# Mutating a minibinder against a thiol:disulfide interchange protein

The starting design is a 79-residue minibinder that rests mainly by its second and third helices on the target, a thiol:disulfide interchange protein from Enterobacteriaceae. None of these binders has been made or assayed, so all structures and binding effects are predictions.

Target sequence: MLKKMLLPLLCCLLAMNTLTAAQAAQAAQAAQAAQAAQAQEGRHYTQLAKPVQDAADVVEFFSFYCPPCAAFAGRYGVTSAVEKVLPADTRIVKYHVSSMGAFGEALTEAWSVARALGVESQVEIPLFRAVQEKRSIKSKADIRQVFIDAGVPAEQYDSAINSLVVRAMTATQIQAAEEFGVTGTPSFFVKGKYLIRNGGIESMTEEGYGSAFSEIVRDLLQKKQA

Starting design: QPTFESLNTKDLKEARRKFMEILERLLAEGNDDIADDLREILAYVEKLDDDDDDDDDSKLNIIEELFRAVLKMLKARQQ

Predicted complex (target, then binder):
Amino acid sequence: MLKKMLLPLLCCLLAMNTLTAAQAAQAAQAAQAAQAAQAQEGRHYTQLAKPVQDAADVVEFFSFYCPPCAAFAGRYGVTSAVEKVLPADTRIVKYHVSSMGAFGEALTEAWSVARALGVESQVEIPLFRAVQEKRSIKSKADIRQVFIDAGVPAEQYDSAINSLVVRAMTATQIQAAEEFGVTGTPSFFVKGKYLIRNGGIESMTEEGYGSAFSEIVRDLLQKKQA
Amino acid sequence: QPTFESLNTKDLKEARRKFMEILERLLAEGNDDIADDLREILAYVEKLDDDDDDDDDSKLNIIEELFRAVLKMLKARQQ
Repeated sequence: MLKKMLLPLLCCLLAMNTLTAAQAAQAAQAAQAAQAAQAQEGRHYTQLAKPVQDAADVVEFFSFYCPPCAAFAGRYGVTSAVEKVLPADTRIVKYHVSSMGAFGEALTEAWSVARALGVESQVEIPLFRAVQEKRSIKSKADIRQVFIDAGVPAEQYDSAINSLVVRAMTATQIQAAEEFGVTGTPSFFVKGKYLIRNGGIESMTEEGYGSAFSEIVRDLLQKKQA
Repeated sequence: QPTFESLNTKDLKEARRKFMEILERLLAEGNDDIADDLREILAYVEKLDDDDDDDDDSKLNIIEELFRAVLKMLKARQQ
């Protein structure tokens, strides 16, 4: 009688112990995930002394001369990872800085053409390769040739580069780099006031870096006003 | 103190509609000194695809940038 009751009671105690341990492990994993997602000032980001009004929710600055910018666009997939984790109504914009390299301003103008024609995905990697791998950009005509080789009709490129629309977009990018106080690339600004510290974001893998980066961006977008 | 200057929408179709109405009104009011510039911007905005489109965020950003460019043109004329 005692042996028969002792065995079911022991199984219940063992089952209760394993469920309690599983609940504690799940709670610890959830707490670690929540802390891993929390952005920390000084470690993951800094604040601008003068916030930028009217900014898009996320503004990225890059240069075709910037080697880590090529990594962000390529193997890290940072821009893509950020777009995937944010609400659909989040405004994200990517601006080219003019201050790097002999053709920095000409490449900002070319990026305006790509944006105006909606061909960013066709020319971004080819432009990185032309600048950094082939080192074939020696004139504005060489930039134009990259677009043509990527399948952009020459007539469309020539019409766009001479347009008021492209001039306005080019001026906007130059003025934005000054207003945000951009001193390096790639750089991400959130809500016009949080500058992400790329070196403060940790990941065990290159693929995981984009995800870790995007979680910091998401946290900063949700941060309440001080 | 400058006020926030935006079309105040995250919907591409609404932003395009609002901006086109502003441009058409400015042209109807004369503004002959900037009319060619306004017509070029209007022609671009008219051609923006408002059908189901994967790059709505990019187009919205361009519309907002162009709207601010027009506001700068108007402010420069007040000087």

On binder helix 2, Asp37, Glu40 and Ile41 gather around target Leu164, while Tyr44 lies against target Ala116 and Val165. Helix 3 places Asn61 by target Arg91, Ile92 and Val93, and Glu65 by target Tyr95, Arg115 and Thr172. In a loop, binder Lys10 forms a salt bridge with target Asp57.

Each step mutates the best binder so far, called the reference, and is judged against it.

Step 1. Asp37Ile is predicted to weaken binding greatly. The aspartate lay against target Leu164, whereas the isoleucine meets target Met169 in a shifted pose. Binder Ile41 also leaves target Leu164, and binder Lys10 loses its salt bridge and a backbone hydrogen bond. The new hydrophobic contact seems a poor exchange for the original seating.

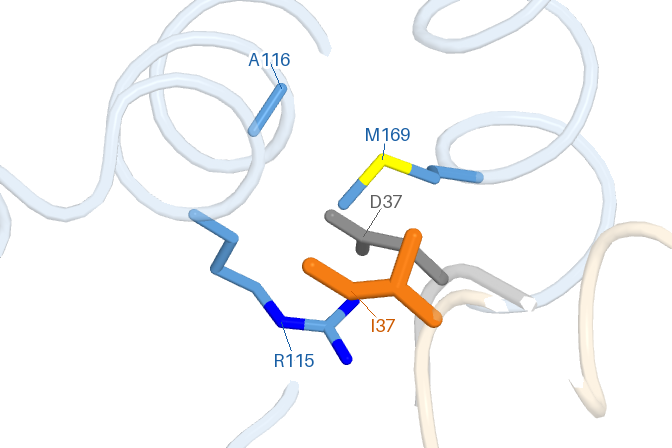
Asp37Ile near target Arg115, Ala116 and Met169, with the old binder laid onto the new pose (old side chain gray, new orange, target residues blue). Here and below, any dashes link polar atoms that lie close in one sampled model; the text follows the consensus of the predictions, so the two can differ.

Step 2. With Glu65Tyr, the modelled interface deteriorates sharply. The glutamate hydrogen-bonded to target Tyr95 and paired with target Arg115, and the variant has no reliable pose. A bulky aromatic ring may fit poorly between these residues.

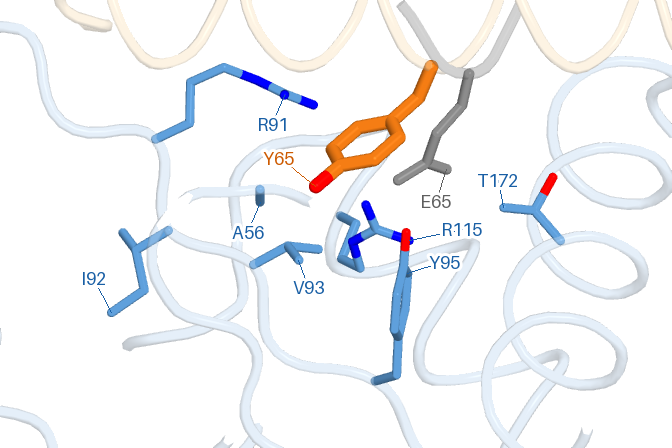
Glu65Tyr with target Ala56, Arg91, Ile92, Val93, Tyr95, Arg115 and Thr172.

Step 3. Tyr44Phe + Asp57Asn + Glu65Arg is predicted to impair binding severely, and the binder's placement becomes uncertain. Phenylalanine lacks the hydroxyl for bonding to the backbone of target Ala116, while binder Asp57 only grazed the target. Arginine brings positive charge toward target Arg115, a plausible cause that this combination does not isolate.

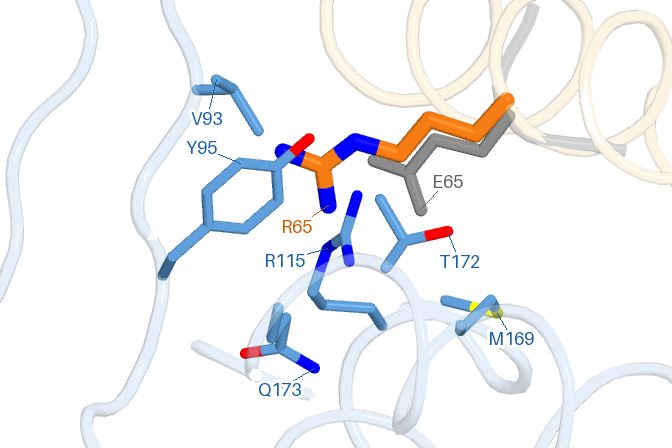
Glu65Arg laid onto the earlier pose, near target Tyr95, Arg115 and Thr172.

Step 4. Pro2Ser + Asp57Asn + Leu66Trp is predicted to weaken binding substantially, leaving no dependable pose. Binder Pro2 and Asp57 had little or no contact, but Leu66 sat against target Val165. Tryptophan may be too large there, although the other mutations could contribute.

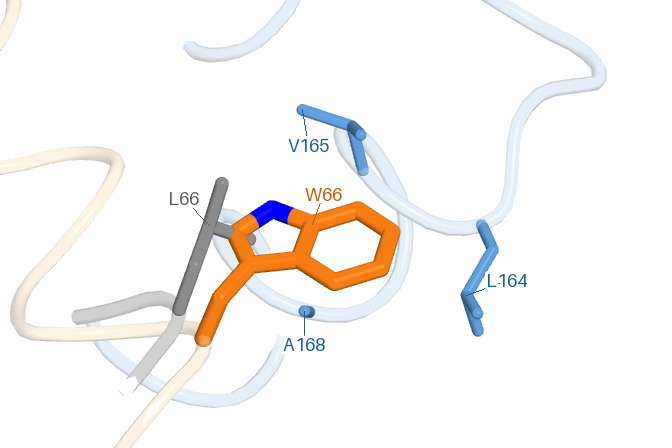
Leu66Trp laid onto the earlier pose, beside target Leu164, Val165 and Ala168.

Step 5. Under Phe4Leu + Leu60Glu + Lys72Glu, the modelled interface deteriorates. Binder Leu4 gains contact with target Asp54, but Glu60 only brushes target Arg91, where leucine had packed, and forms no salt bridge despite its opposite charge. Hydrogen bonds from binder Lys72 to target Gln175 and from binder Lys10 to the backbone of target Asp89 disappear. Together these losses probably outweigh the gain.

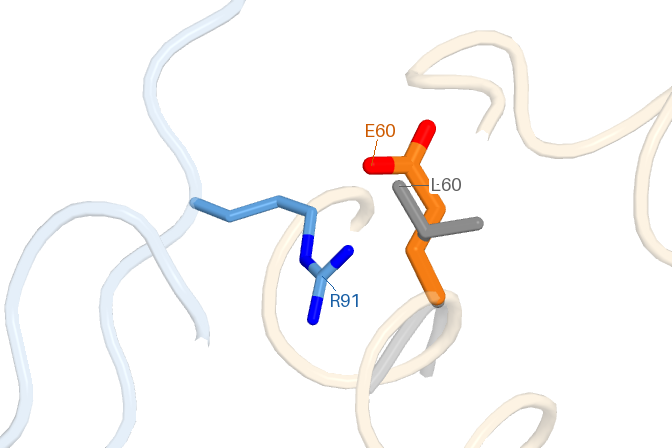
Leu60Glu beside target Arg91.

Step 6. Asp54Ile is predicted to strengthen binding and enters the reference. This loop aspartate had no lasting contact, whereas isoleucine settles against target Leu117 and Gly118. Binder Ser6 also reaches target Asp54. The benefit likely comes from covering a nonpolar patch that a carboxylate suits poorly.

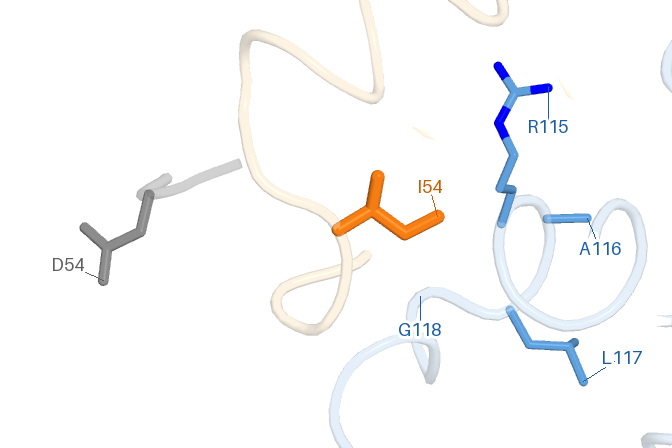
Asp54Ile near target Arg115, Ala116, Leu117 and Gly118, with the old binder laid onto the new pose.

Step 7. Asn61Glu is predicted to impair binding. Glutamate keeps contact with target Val93 and forms a salt bridge with target Arg91, but gives up the asparagine's hydrogen bonds to that arginine and the backbone of target Ile92. An amide can both donate and accept hydrogen bonds, which may matter more here than charge.

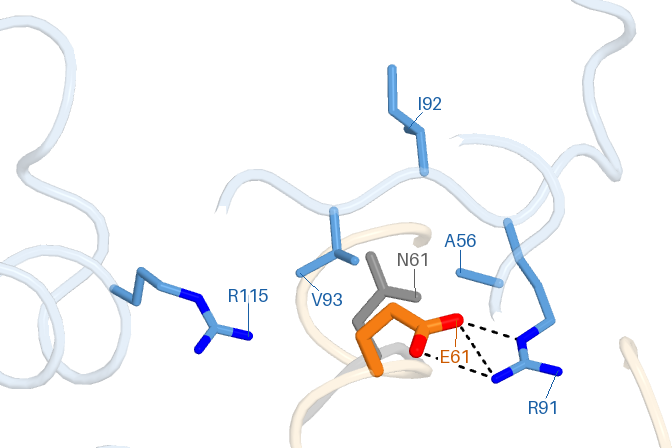
Asn61Glu with target Arg91, Ile92 and Val93.

Step 8. With Asp57Ser, the modelled interface improves, and the mutation is carried forward. The aspartate scarcely reached target Ala88 and Thr90, while serine hydrogen-bonds to the backbone of target Thr90 and Ile92. Its small hydroxyl group presumably fits closer to the main chain. Binder Asp53 also gains contact with target Gly118.

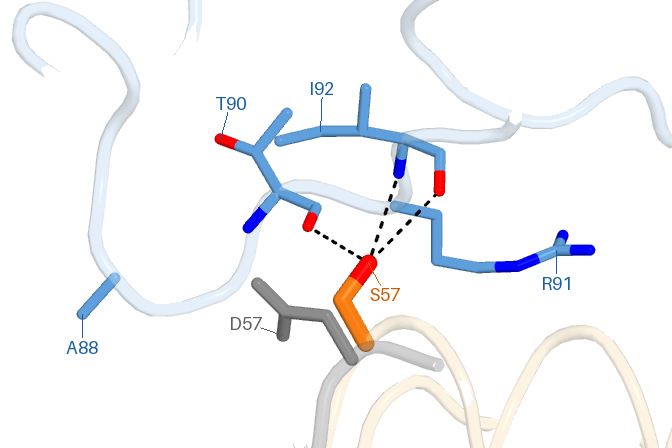
Asp57Ser with target Ala88, Thr90, Arg91 and Ile92.

Step 9. Glu65Lys is predicted to weaken binding drastically, and no clear pose emerges. The salt-bridge partner of target Arg115 becomes a positive side chain, so repulsion is a likely explanation, consistent with step 3.

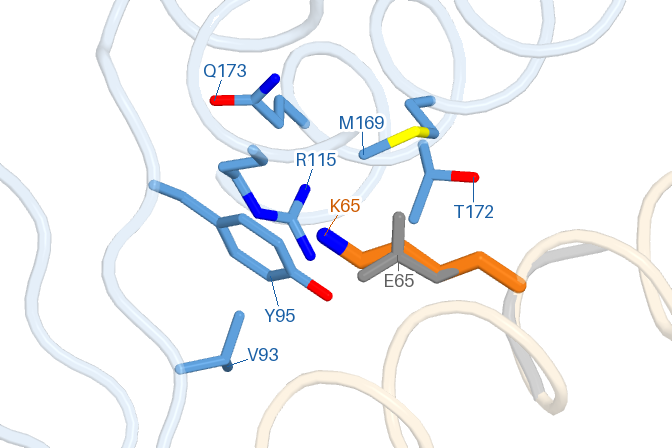
Glu65Lys laid onto the earlier pose, near target Tyr95, Arg115 and Thr172.

Step 10. Tyr44Phe + Asp51Asn + Glu65Ile leaves predicted binding about the same, and the reference stands. Binder Phe44 loses the tyrosine's hydrogen bond but rests on target Ala116 and Val165, while binder Asn51 makes only glancing contact. Binder Ile65 trades the glutamate's polar bonds for packing against target Ala168, Met169 and Thr172. Binder Asn61 switches its hydrogen bonds from target Arg91 and Ile92 to the vacated Tyr95 and Arg115, which may help compensate.

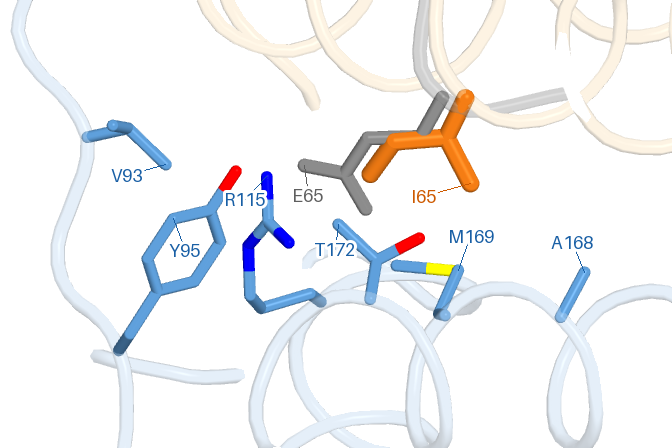
Glu65Ile with target Tyr95, Arg115, Ala168, Met169 and Thr172.

Step 11. After Ser6His + Tyr44Leu + Ser58Lys, the modelled interface deteriorates badly, and the binder cannot be placed reliably. Binder Ser6 had contacted target Asp54, and binder Ser58 had skimmed target Glu120. Losing the aromatic ring over target Val165 may be costly, but so may enlarging either serine.

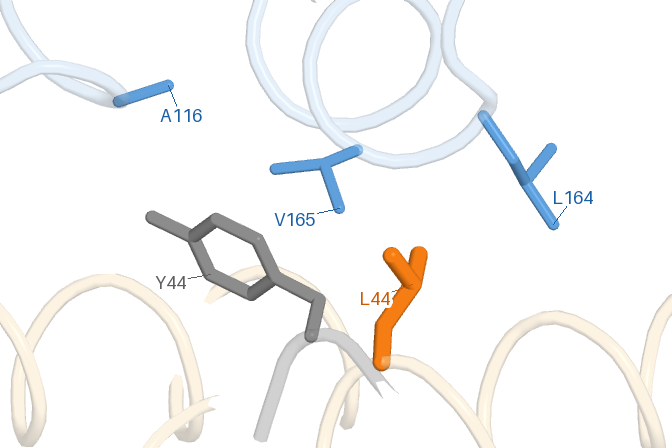
Tyr44Leu with target Ala116, Leu164 and Val165.

Step 12. Lys10His has little effect on predicted binding and is not retained. The salt bridge with target Asp57 gives way to histidine packing against target Arg91, suggesting that this charge pair is replaceable.

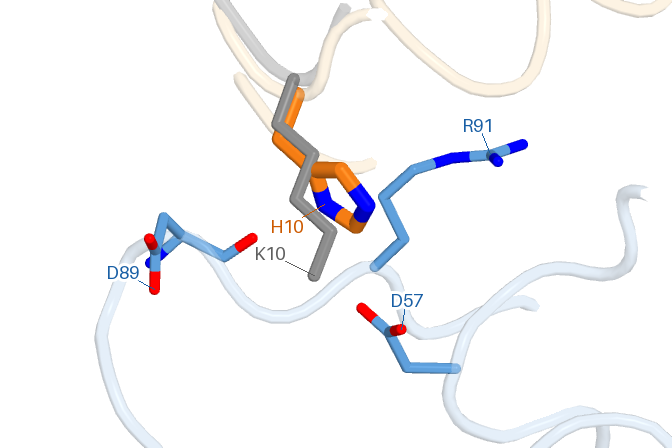
Lys10His with target Asp57, Asp89 and Arg91.

Step 13. Ile41Leu + Asn61Trp + Glu65Leu is predicted to impair binding heavily, with no trustworthy pose. The first mutation reshapes a contact with target Leu164, and the others remove polar bonds to target Arg91, Ile92, Tyr95 and Arg115. Unlike in step 10, no asparagine remains to substitute for the glutamate, which may explain part of the difference.

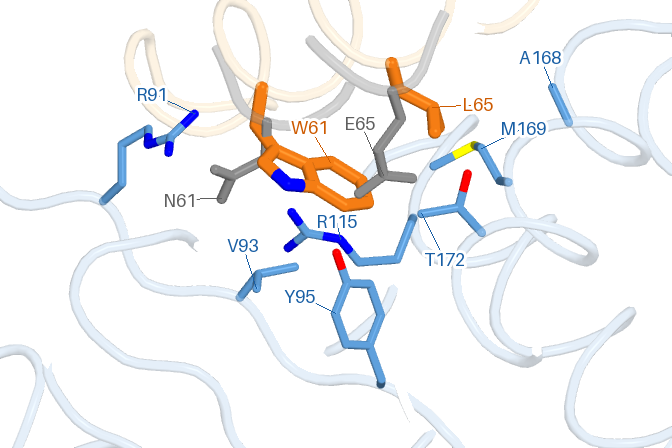
Asn61Trp and Glu65Leu with target Arg91, Val93, Tyr95, Arg115 and Thr172.

Step 14. Glu40Tyr + Asp53Ser + Glu65Asn is predicted to weaken binding greatly, and the pose is unresolved. Binder Glu40 had hydrogen-bonded to the backbone of target Leu164, and binder Asp53 had touched target Gly118. Asparagine at 65 offers neither glutamate's charge nor isoleucine's nonpolar surface, but its share of the loss is unknown.

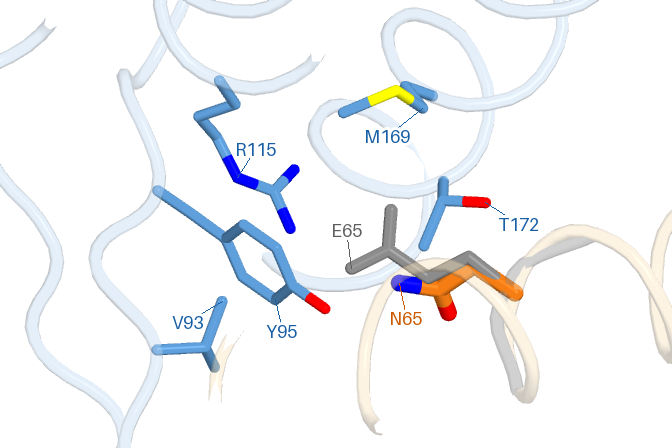
Glu65Asn laid onto the earlier pose, near target Tyr95, Arg115 and Met169.

Step 15. With Leu12Ala + Tyr44Phe + Asp51Asn, the modelled interface improves, and all three join the reference. Binder Phe44 again lies on target Ala116 and Val165 without the hydrogen bond, and binder Asn51 grazes target Ala116 and Leu117. Position 12, in binder helix 1, has no persistent contact before or after. Target Asp54 loses binder Ser6 and gains a like-charged neighbour in binder Glu5. These contacts do not readily explain the gain. Since step 10 shares two of the mutations, they may have masked a cost of Glu65Ile there.

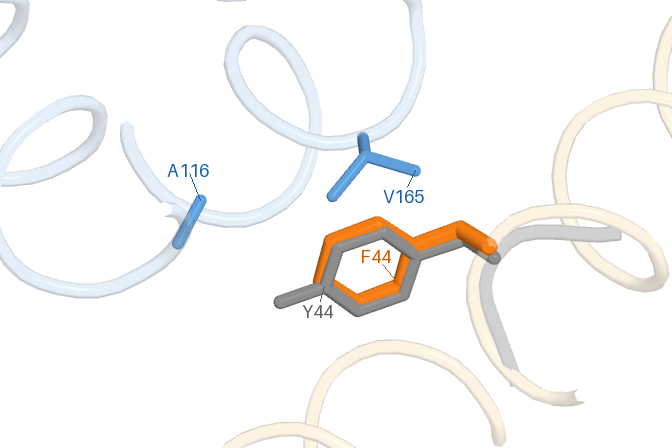
Tyr44Phe with target Ala116 and Val165.

Step 16. Asp37Met + Leu60Gln + Asn61Ile is predicted to impair binding. Methionine preserves contact with target Leu164, but glutamine lets go of target Arg91. Isoleucine lies against target Arg91, Ile92 and Val93 without the asparagine's hydrogen bonds. Binder Lys10 also loses its salt bridge, and binder Ile41 its packing. The losses at 60 and 61 echo steps 5 and 7, though neither is isolated here.

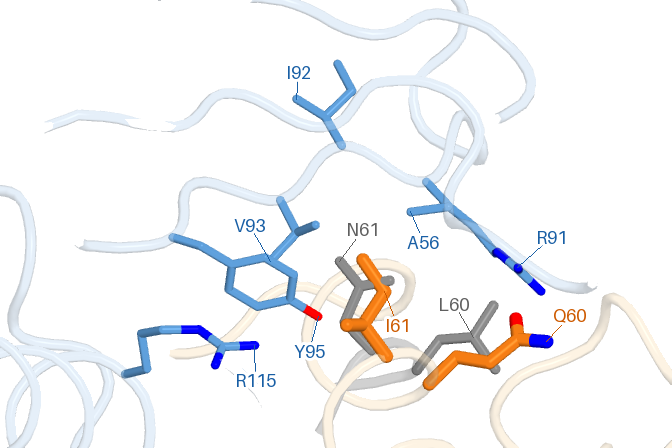
Asn61Ile and Leu60Gln with target Arg91, Ile92, Val93 and Tyr95.

The best design is the reference from step 15, carrying Leu12Ala + Tyr44Phe + Asp51Asn + Asp54Ile + Asp57Ser. Its interface is modelled with confidence, and its predicted binding is far better than that of the start.

Final design: QPTFESLNTKDAKEARRKFMEILERLLAEGNDDIADDLREILAFVEKLDDNDDIDDSSKLNIIEELFRAVLKMLKARQQ

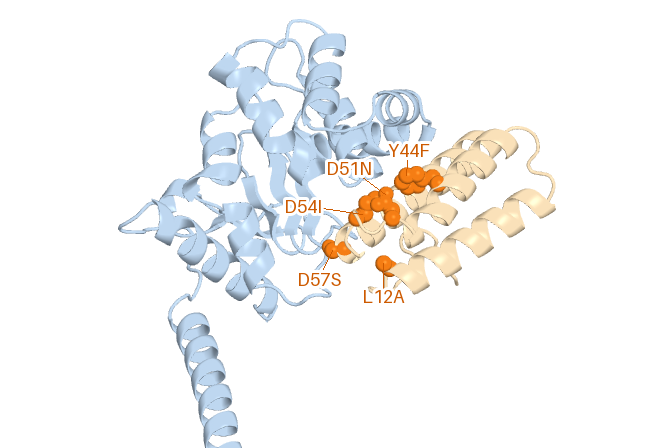
The final complex, with the target pale blue, the binder pale orange and side chains that differ from the start as orange spheres.

Against this target, the predictions favor a binder with a polar centre on helix 3: a small hydroxyl at 57 for the backbone of target Thr90 and Ile92, an amide at 61 for target Arg91 and Ile92, and glutamate at 65 for target Tyr95 and Arg115. Around it they favor nonpolar packing, with Ile54 on target Leu117 and Gly118 and, on less direct evidence, an aromatic ring at 44 and leucines at 60 and 66. Binder Asp37, Glu40 and Ile41 are best left around target Leu164. The predictions disfavor isoleucine at 37, giving up the amide at 61, and positive charge or tyrosine at 65, where isoleucine is tolerated in the one combination tried.